Side-chain changes in a minibinder against Mycoplasmopsis Cas2

The target was the CRISPR-associated endoribonuclease Cas2 from Mycoplasmopsis.

Target sequence: MIIKSRQMRIILMYDIYNDETYKDSSNKFRNHLISLGYYMLQYSVYTKCIGSHTMYKYEINKVKKRLPYKANIRVFLITEDQYKKMDLLSGKKSNNELISEKEKYIEL

Starting binder sequence: MSERKRVLANLLRLEQGLAAARGPANPLPEEVFEEVAEEVDEEEAMEKAEEAVERLEQMAREGLVDTPRAQRAFRRLKRRAERLRRQ

Here is the predicted structure of the unmutated complex.
């Protein structure tokens, strides 16, 4: 018998109050999410794949460690299969070619 | 910037690029990954780099590290992270 877990996808979106701390708060929260392995899906929307639904609580706790000062932050879980079916109605994707052209990541 | 932080920045950049290629995304400026790496200390940089390697290994098992160039970049970064752990 093979036990399988279903990969899940975290979708996190936020709206940070536009006051004099906005730029610093926004950049710090963005950097916190990136350091945890999230990537920007679009402005103020971040996403991360996790190995199973049971990891969701732990991932949310990590995000909560460095919340922005004043913001609405909403997060929910979908399956990775649902995420892969997302339609791109407008705009363009990043592609592997940007990564390929920048393959020299460490030069000392 | 230290070697640990540079490896972290490059792992995050590789991961972001591979993940973004599979969905709609705005590419982040390259400077953002260096900024992220500079905002953590040396021990956190090592921990985060190891976490990024683990995530990239899972992506590779799923066939998502799918060009020869990305595979070479990941192998080099993984070897470098392993060496830095031992130092």
């Amino acid at each position: 018998m093979i036990i399988k877990s279903r990969q899940m996808r975290i979708i996190l979106m936020y709206d940070i109050y536009n006051d004099e701390t906005y730029k610093d708060s926004s950049n710090k929260f963005r950097n916190h999410l990136i350091s945890l392995g999230y990537y920007m899906l679009q402005y103020s929307v971040y996403t991360k794949c996790i190995g199973s639904h049971t990891m969701y609580k732990y991932e949310i706790n990590k995000v909560k460690k460095r919340l922005p000062y004043k913001a609405n932050i909403r997060v929910f879980l979908i399956t990775e299969d649902q995420y892969k079916k997302m339609d791109l109605l407008s705009g363009k994707k990043s592609n592997n070619e940007l990564i390929s052209e920048k393959e020299k990541y460490i030069e000392l | 910037m230290s070697e640990r932080k540079r490896v972290l920045a490059n792992l995050l950049r590789l991961e972001q690029g591979l993940a973004a290629a599979r969905g709609p995304a705005n590419p982040l400026p390259e400077e953002v990954f260096e900024e992220v790496a500079e905002e953590v200390d040396e021990e956190e940089a090592m921990e985060k780099a190891e976490e990024a390697v683990e995530r990239l290994e899972q992506m590779a098992r799923e066939g998502l590290v799918d060009t020869p160039r990305a595979q070479r970049a990941f192998r080099r970064l993984k070897r470098r992270a392993e060496r830095l752990r031992r130092q």

Every gain, loss or lack of change described here is a computed estimate, and the structures too were modelled rather than measured.

The first design carried E39→R in the binder's second helix, where the glutamate had lain against target N31 and hydrogen-bonded to it. This was predicted to bind far worse, and the start remained the parent, the design on which further mutations were made. No reliable pose emerged, but a positive charge probably sat poorly so near target K28.

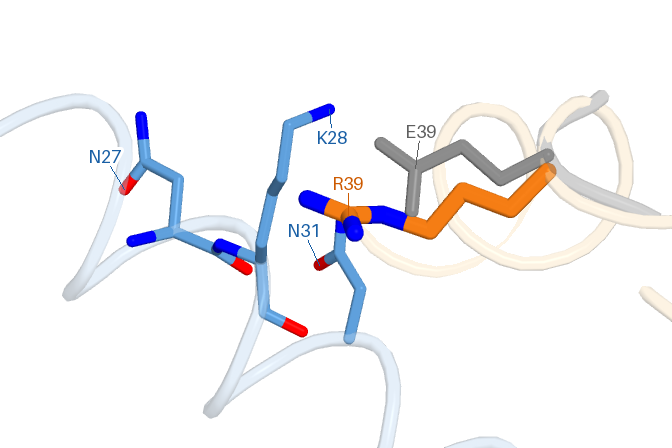
E39→R overlaid on the parent's pose near target N27, K28 and N31, with the old side chain gray, the new one orange and target residues blue. Dashes in these pictures mark polar contacts in a single prediction; the text goes by what most predictions agree on, which may be fewer bonds.

Next came E15→D, G17→K and R72→E together. Binder E15 had grazed target G37, while the other two had no steady partner. The calculation strongly disfavored the combination, and it was dropped. Without a dependable pose, the loss could not be traced to any one mutation.

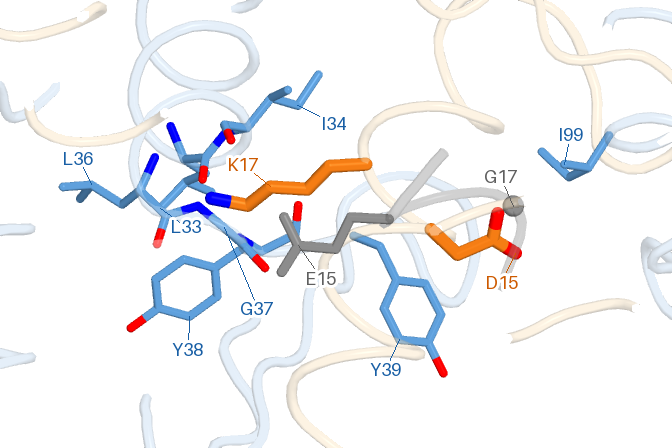
E15→D and G17→K overlaid on the parent's pose near target G37, Y38, Y39 and I99.

Another design combined E30→D, R55→E and L77→R. Only R55, in the third helix, had steadily touched the target, resting on G37 near the like charge of K48. The set was predicted to weaken binding greatly and gave no trustworthy pose. Any benefit from relieving that repulsion was apparently outweighed, though the cause remained unclear.

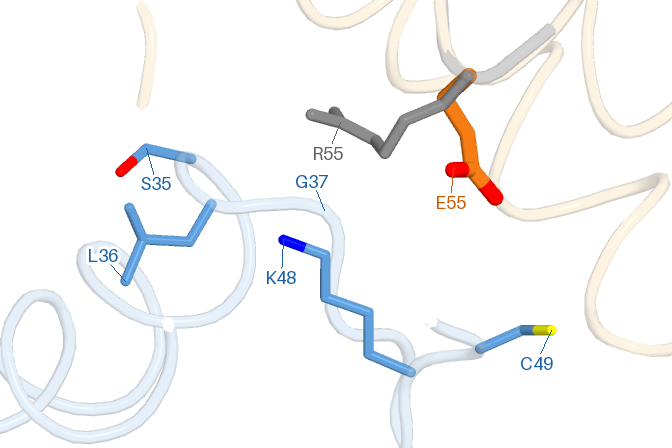
R55→E overlaid on the parent's pose near target G37 and K48.

In the first helix, R13→I replaced an arginine that had leaned on target Y105. Predicted binding was about the same, so the parent stayed. Isoleucine only brushed target I106, and binder Q16 lost its packing against target Y39. The arginine's charge therefore seemed dispensable.

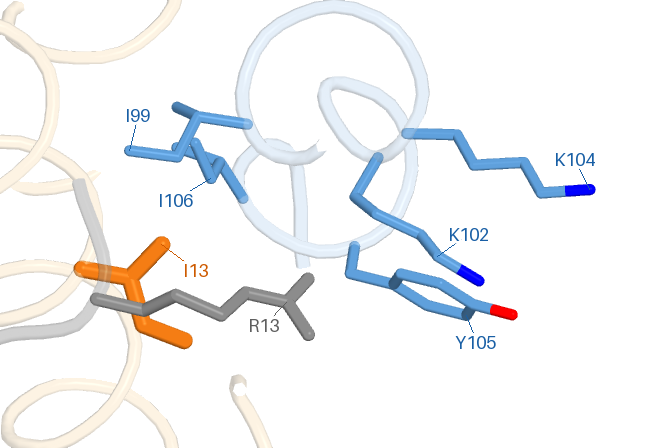
R13→I beside target Y105 and I106.

In the fourth helix, R72→Y changed a residue with no lasting target contact. The calculation was indifferent, and the mutation was not kept. Tyrosine found no partner either, which likely explains the result, although the backbone of binder A20 gained a hydrogen bond to target S94.

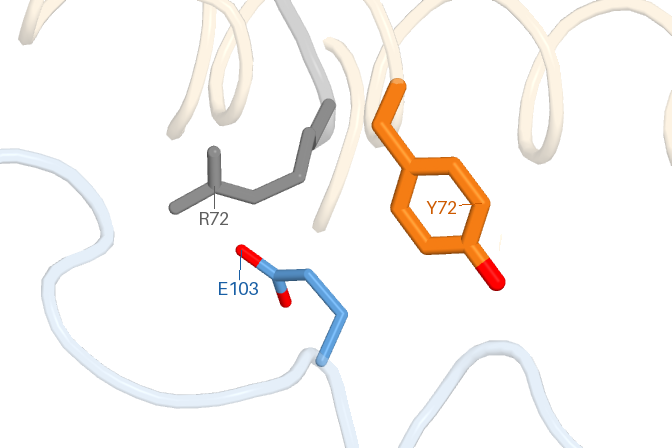
R72→Y with target E103.

Back at position 13, R13→Y put an aromatic ring in place of the arginine that met target Y105. This design was predicted to bind better and became the parent. The tyrosine settled against target L98 and K102. Elsewhere, binder L18 reached target I99 and binder N26 formed a backbone hydrogen bond with target L41, while binder Q16 stopped packing against target Y39. Since isoleucine had been neutral, the broad ring probably offered something that hydrophobicity alone did not.

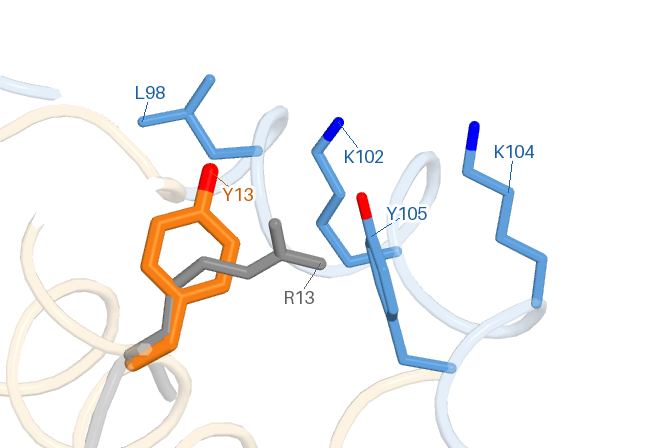
R13→Y among target L98, K102, K104 and Y105.

On that parent came V32→A, A70→L and R80→M. Binder V32 had rested against target R30, A70 had skimmed target I99, and R80 had hydrogen-bonded to the backbone of target I106. Together the mutations were predicted to diminish binding sharply, and none was retained. The new leucine did pack against target I99, but alanine scarcely reached target R30 and methionine had no steady contact. Those losses may have outweighed the added packing.

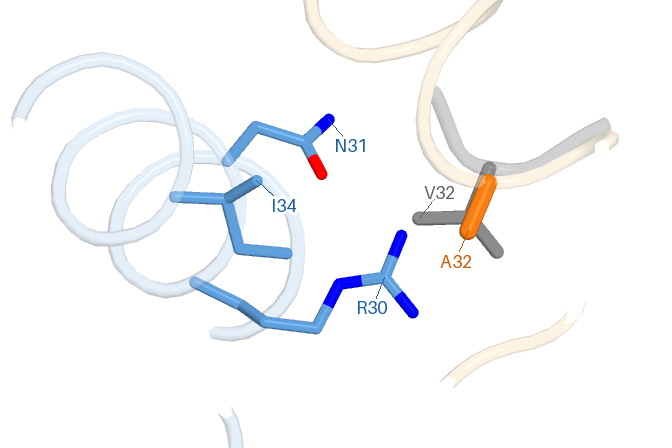
V32→A near target R30, N31 and I34.

The following design made A20→Q in the first helix, with P24→E and N26→E in the loop after it. The alanine had lightly touched target S94, the proline had lain on target L41 and M86, and the asparagine had packed against target M40 while pairing its backbone with M40 and L41. The calculation favored this design, and all three mutations were carried forward.

The binder shifted its pose. Its Q20 and E24 made only glancing contacts, and E26 kept the packing and backbone bond with target M40. Binder Y13 traded target L98 for I99 and Y105, and binder Q16 regained target Y39. The benefit may have come from this reseating, but no single mutation could be credited.

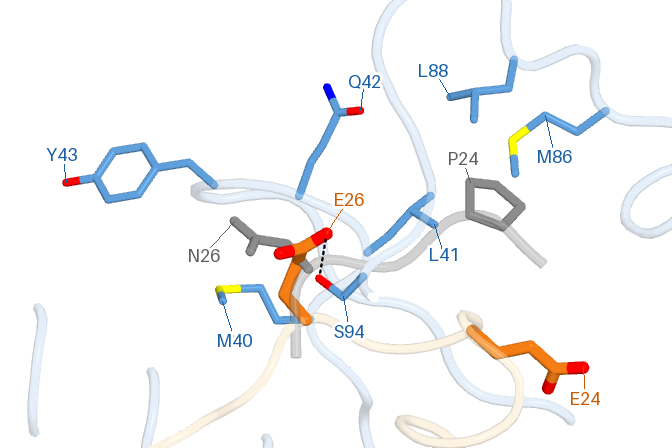
N26→E and P24→E near target M40, L41 and M86.

In the same loop, A25→V enlarged a side chain that sat on target Y39. It was computed to be unfavorable and was set aside. Valine touched both Y39 and M40 of the target, but binder E26 lost its packing on M40, and binder Y13 came off target I99. Despite new contacts elsewhere, the branched side chain may have nudged its neighbors out of place.

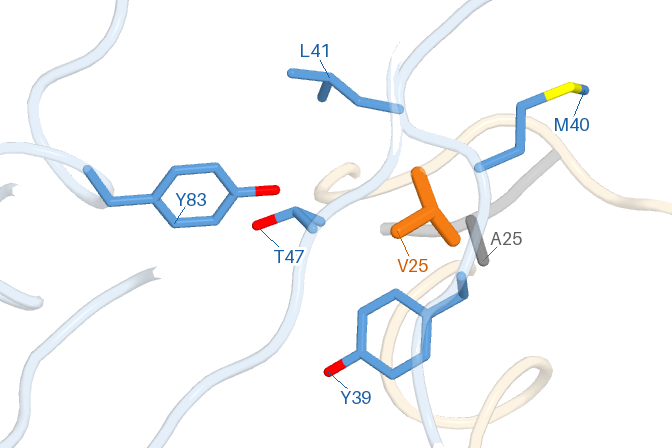
A25→V beside target Y39, M40 and L41.

Then G23→W replaced a loop glycine that had just reached target K93 and S94. The design was predicted to bind much worse, and glycine stayed. No convincing pose was found. Perhaps the loop lacked room for tryptophan, or needed a backbone shape that glycine adopts more easily.

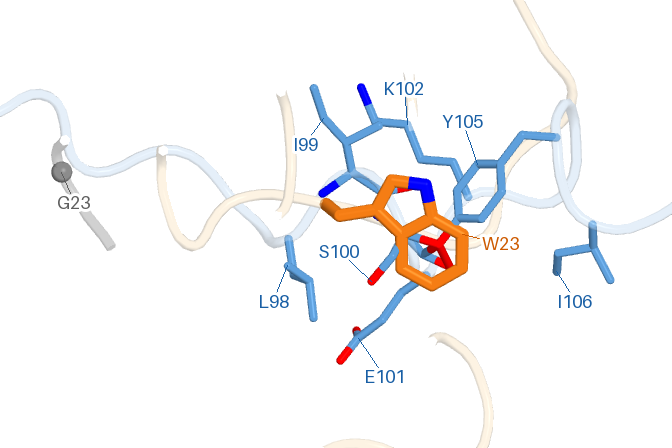
G23→W overlaid on the parent's pose, with target L98, I99, K102 and Y105.

In the third helix, E44→R reversed a charge that had formed a salt bridge with target R66. The mutation was predicted to weaken binding and was not kept. Arginine found no steady partner, and binder Y13, Q16 and L28 each lost some packing. Replacing an attraction with a likely repulsion was the simplest explanation.

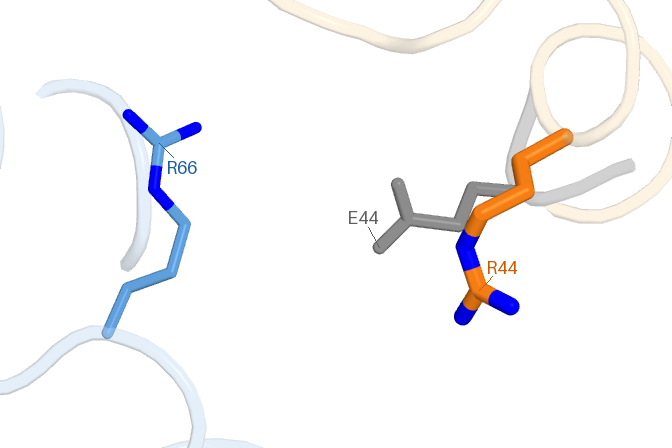
E44→R with target R66.

In the second helix, V36→Q altered a valine nestled against target N31, I34 and S35. This was computed to be highly unfavorable, leaving the parent unchanged. The binder could not be placed reliably. A longer, polar side chain was probably a poor substitute in a snug spot, where it would have to shed water.

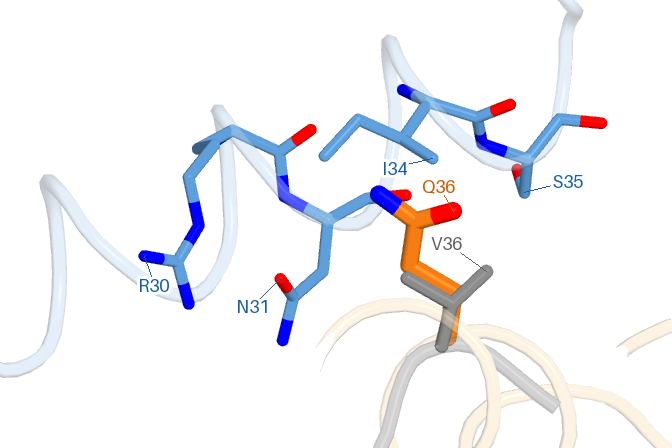
V36→Q overlaid on the parent's pose near target N31, I34 and S35.

One helical turn away, F33→A removed a ring that had lain against target I34. The calculation heavily disfavored it, so phenylalanine remained. Again there was no dependable pose, but alanine presumably left a gap in the hydrophobic cover over that isoleucine, or in the binder's own packing.

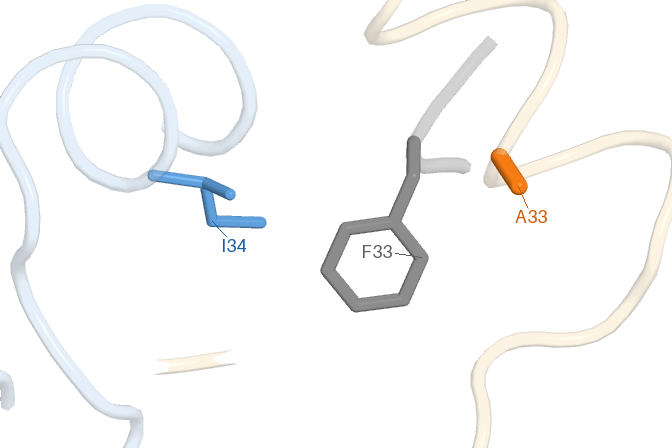
F33→A overlaid on the parent's pose beside target I34.

The next mutation was Q16→Y in the first helix. The glutamine had hydrogen-bonded to the backbone of target Y38 and rested on target Y39. The change was predicted to strengthen binding, and this design became the parent. Tyrosine spanned target I34 and Y39 and hydrogen-bonded to the backbone of target M40. Binder G23 and P27 also engaged target S94, and binder E30 met target K102. The ring likely suited the hydrophobic patch while delivering its hydroxyl to a backbone partner.

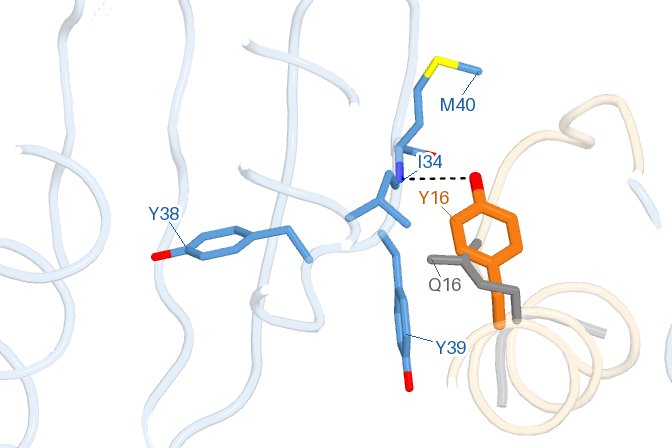
Q16→Y among target I34, Y38, Y39 and M40.

Y16→F then removed just the hydroxyl from that tyrosine, which had bonded to target M40. This was predicted to bind worse, and tyrosine was retained. Phenylalanine still lay against target I34 and Y39 and added G37 and Y38, but the hydrogen bond was gone, as was the salt bridge from binder E30 to target K102. The comparison suggested that the hydroxyl mattered beyond the ring's packing.

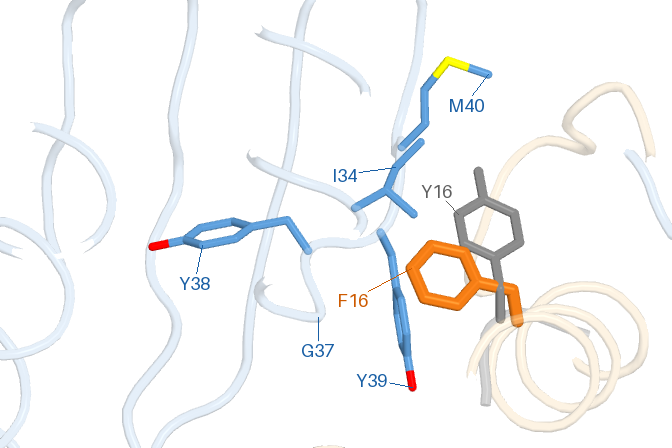
Y16→F among target I34, G37, Y38, Y39 and M40.

In the fourth helix, R69→N replaced the salt-bridge partner of target E103. The effect was computed to be roughly neutral, and the parent stood. Asparagine instead hydrogen-bonded to the backbone of target K102 and K104, so one polar interaction may have compensated for another.

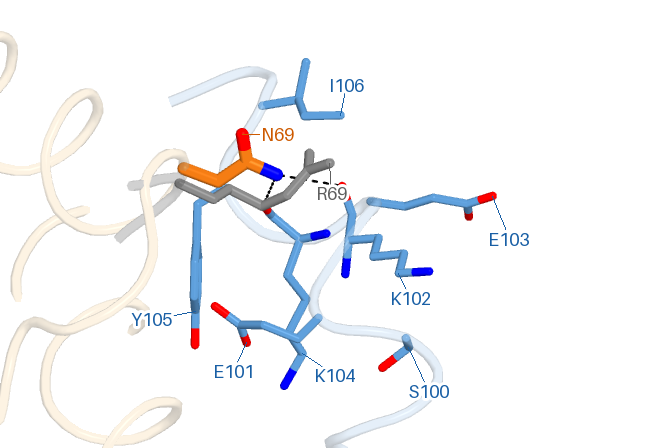
R69→N near target K102, E103 and K104.

A19→M lengthened a first-helix residue in contact with target Y39. Predicted binding hardly changed, and alanine was kept. Methionine met the same tyrosine while binder E15 lost its contact there, so the extra length seemed to add nothing overall.

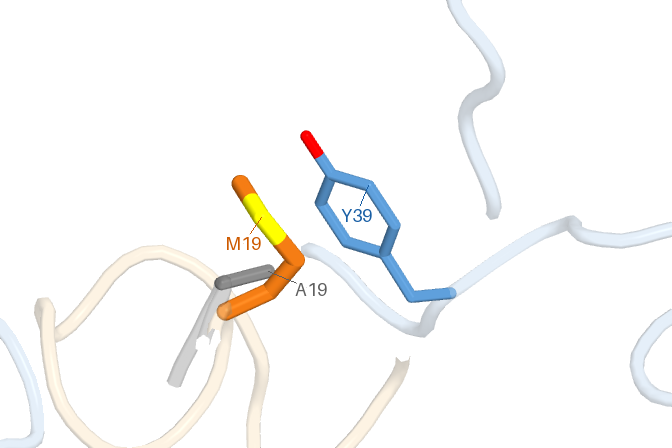
A19→M beside target Y39.

Another design introduced G23→R, E30→R and E39→R. In the parent, G23 shared a backbone hydrogen bond with target S94, E30 formed a salt bridge with target K102, and E39 engaged target K28 and N31. The trio was predicted to diminish binding severely and was discarded. The pose moved, binder R23 merely grazed target N95, and the other two arginines had no steady contacts. Reversing charges opposite lysines was a plausible cause, and E39→R alone had already been strongly disfavored, but the individual shares were unknown.

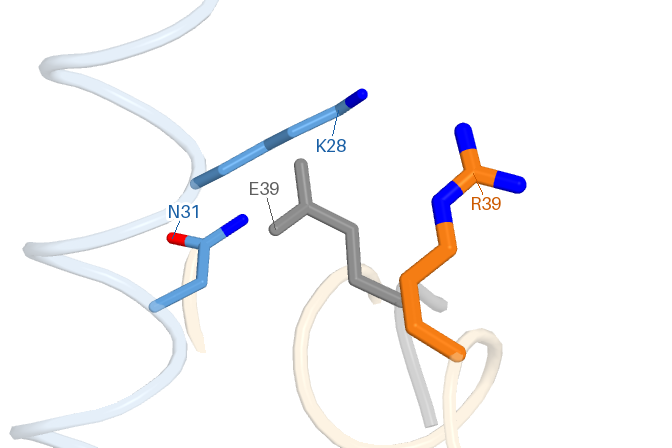
E39→R with target K28 and N31.

Q20→V replaced a glutamine that had brushed target S94, N95 and N96. It was predicted to bind about as well as the parent and was not adopted. The pose shifted, with valine now against target E101 and Y105, while binder N10, Y13 and E15 each lost some packing. The gains and losses appeared to cancel.

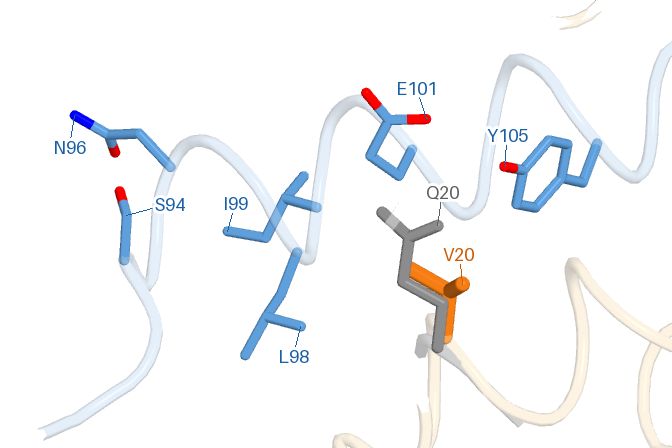
Q20→V with target S94, N96, E101 and Y105.

The best design overall was thus the one carrying R13→Y, Q16→Y, A20→Q, P24→E and N26→E. It was predicted to bind far better than the start, and its interface was modelled with confidence.

Final binder sequence: MSERKRVLANLLYLEYGLAQARGEAEPLPEEVFEEVAEEVDEEEAMEKAEEAVERLEQMAREGLVDTPRAQRAFRRLKRRAERLRRQ

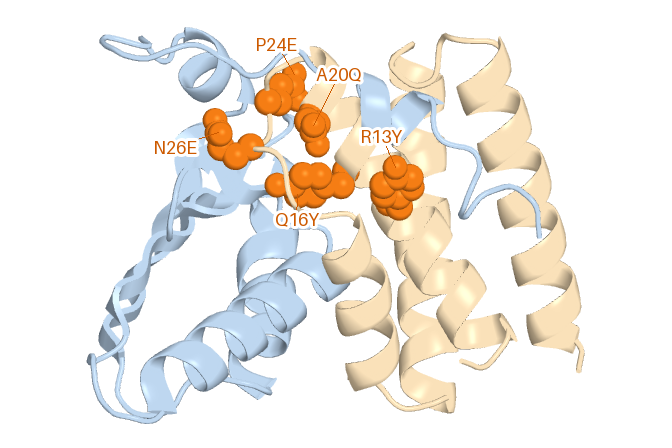
The whole final complex, with the target pale blue, the binder pale orange and the side chains that differ from the start as orange spheres.

So what did this target want from a binder? The predictions favored two tyrosines on the binder's first helix: one at 13, lying against target I99, K102 and Y105, and one at 16, covering target I34 and Y39 while bonding to the backbone of M40. They also favored keeping hydrophobic F33 and V36 on the second helix, both against target I34. In the binder's loop, which made backbone bonds to target M40 and S94, they preferred small residues at 23 and 25. Binder Q20, E24 and E26 were supported only as a group.

Around that core, the calculation favored glutamates at binder 39 and 44, facing target K28 and R66, while the single mutations tried at 19, 20, 69 and 72 made little difference. The things to avoid, by these predictions, were positive charges opposite those basic target residues, added bulk at the small loop positions, a smaller side chain at 33 or a polar one at 36, and the loss of the hydroxyl at 16.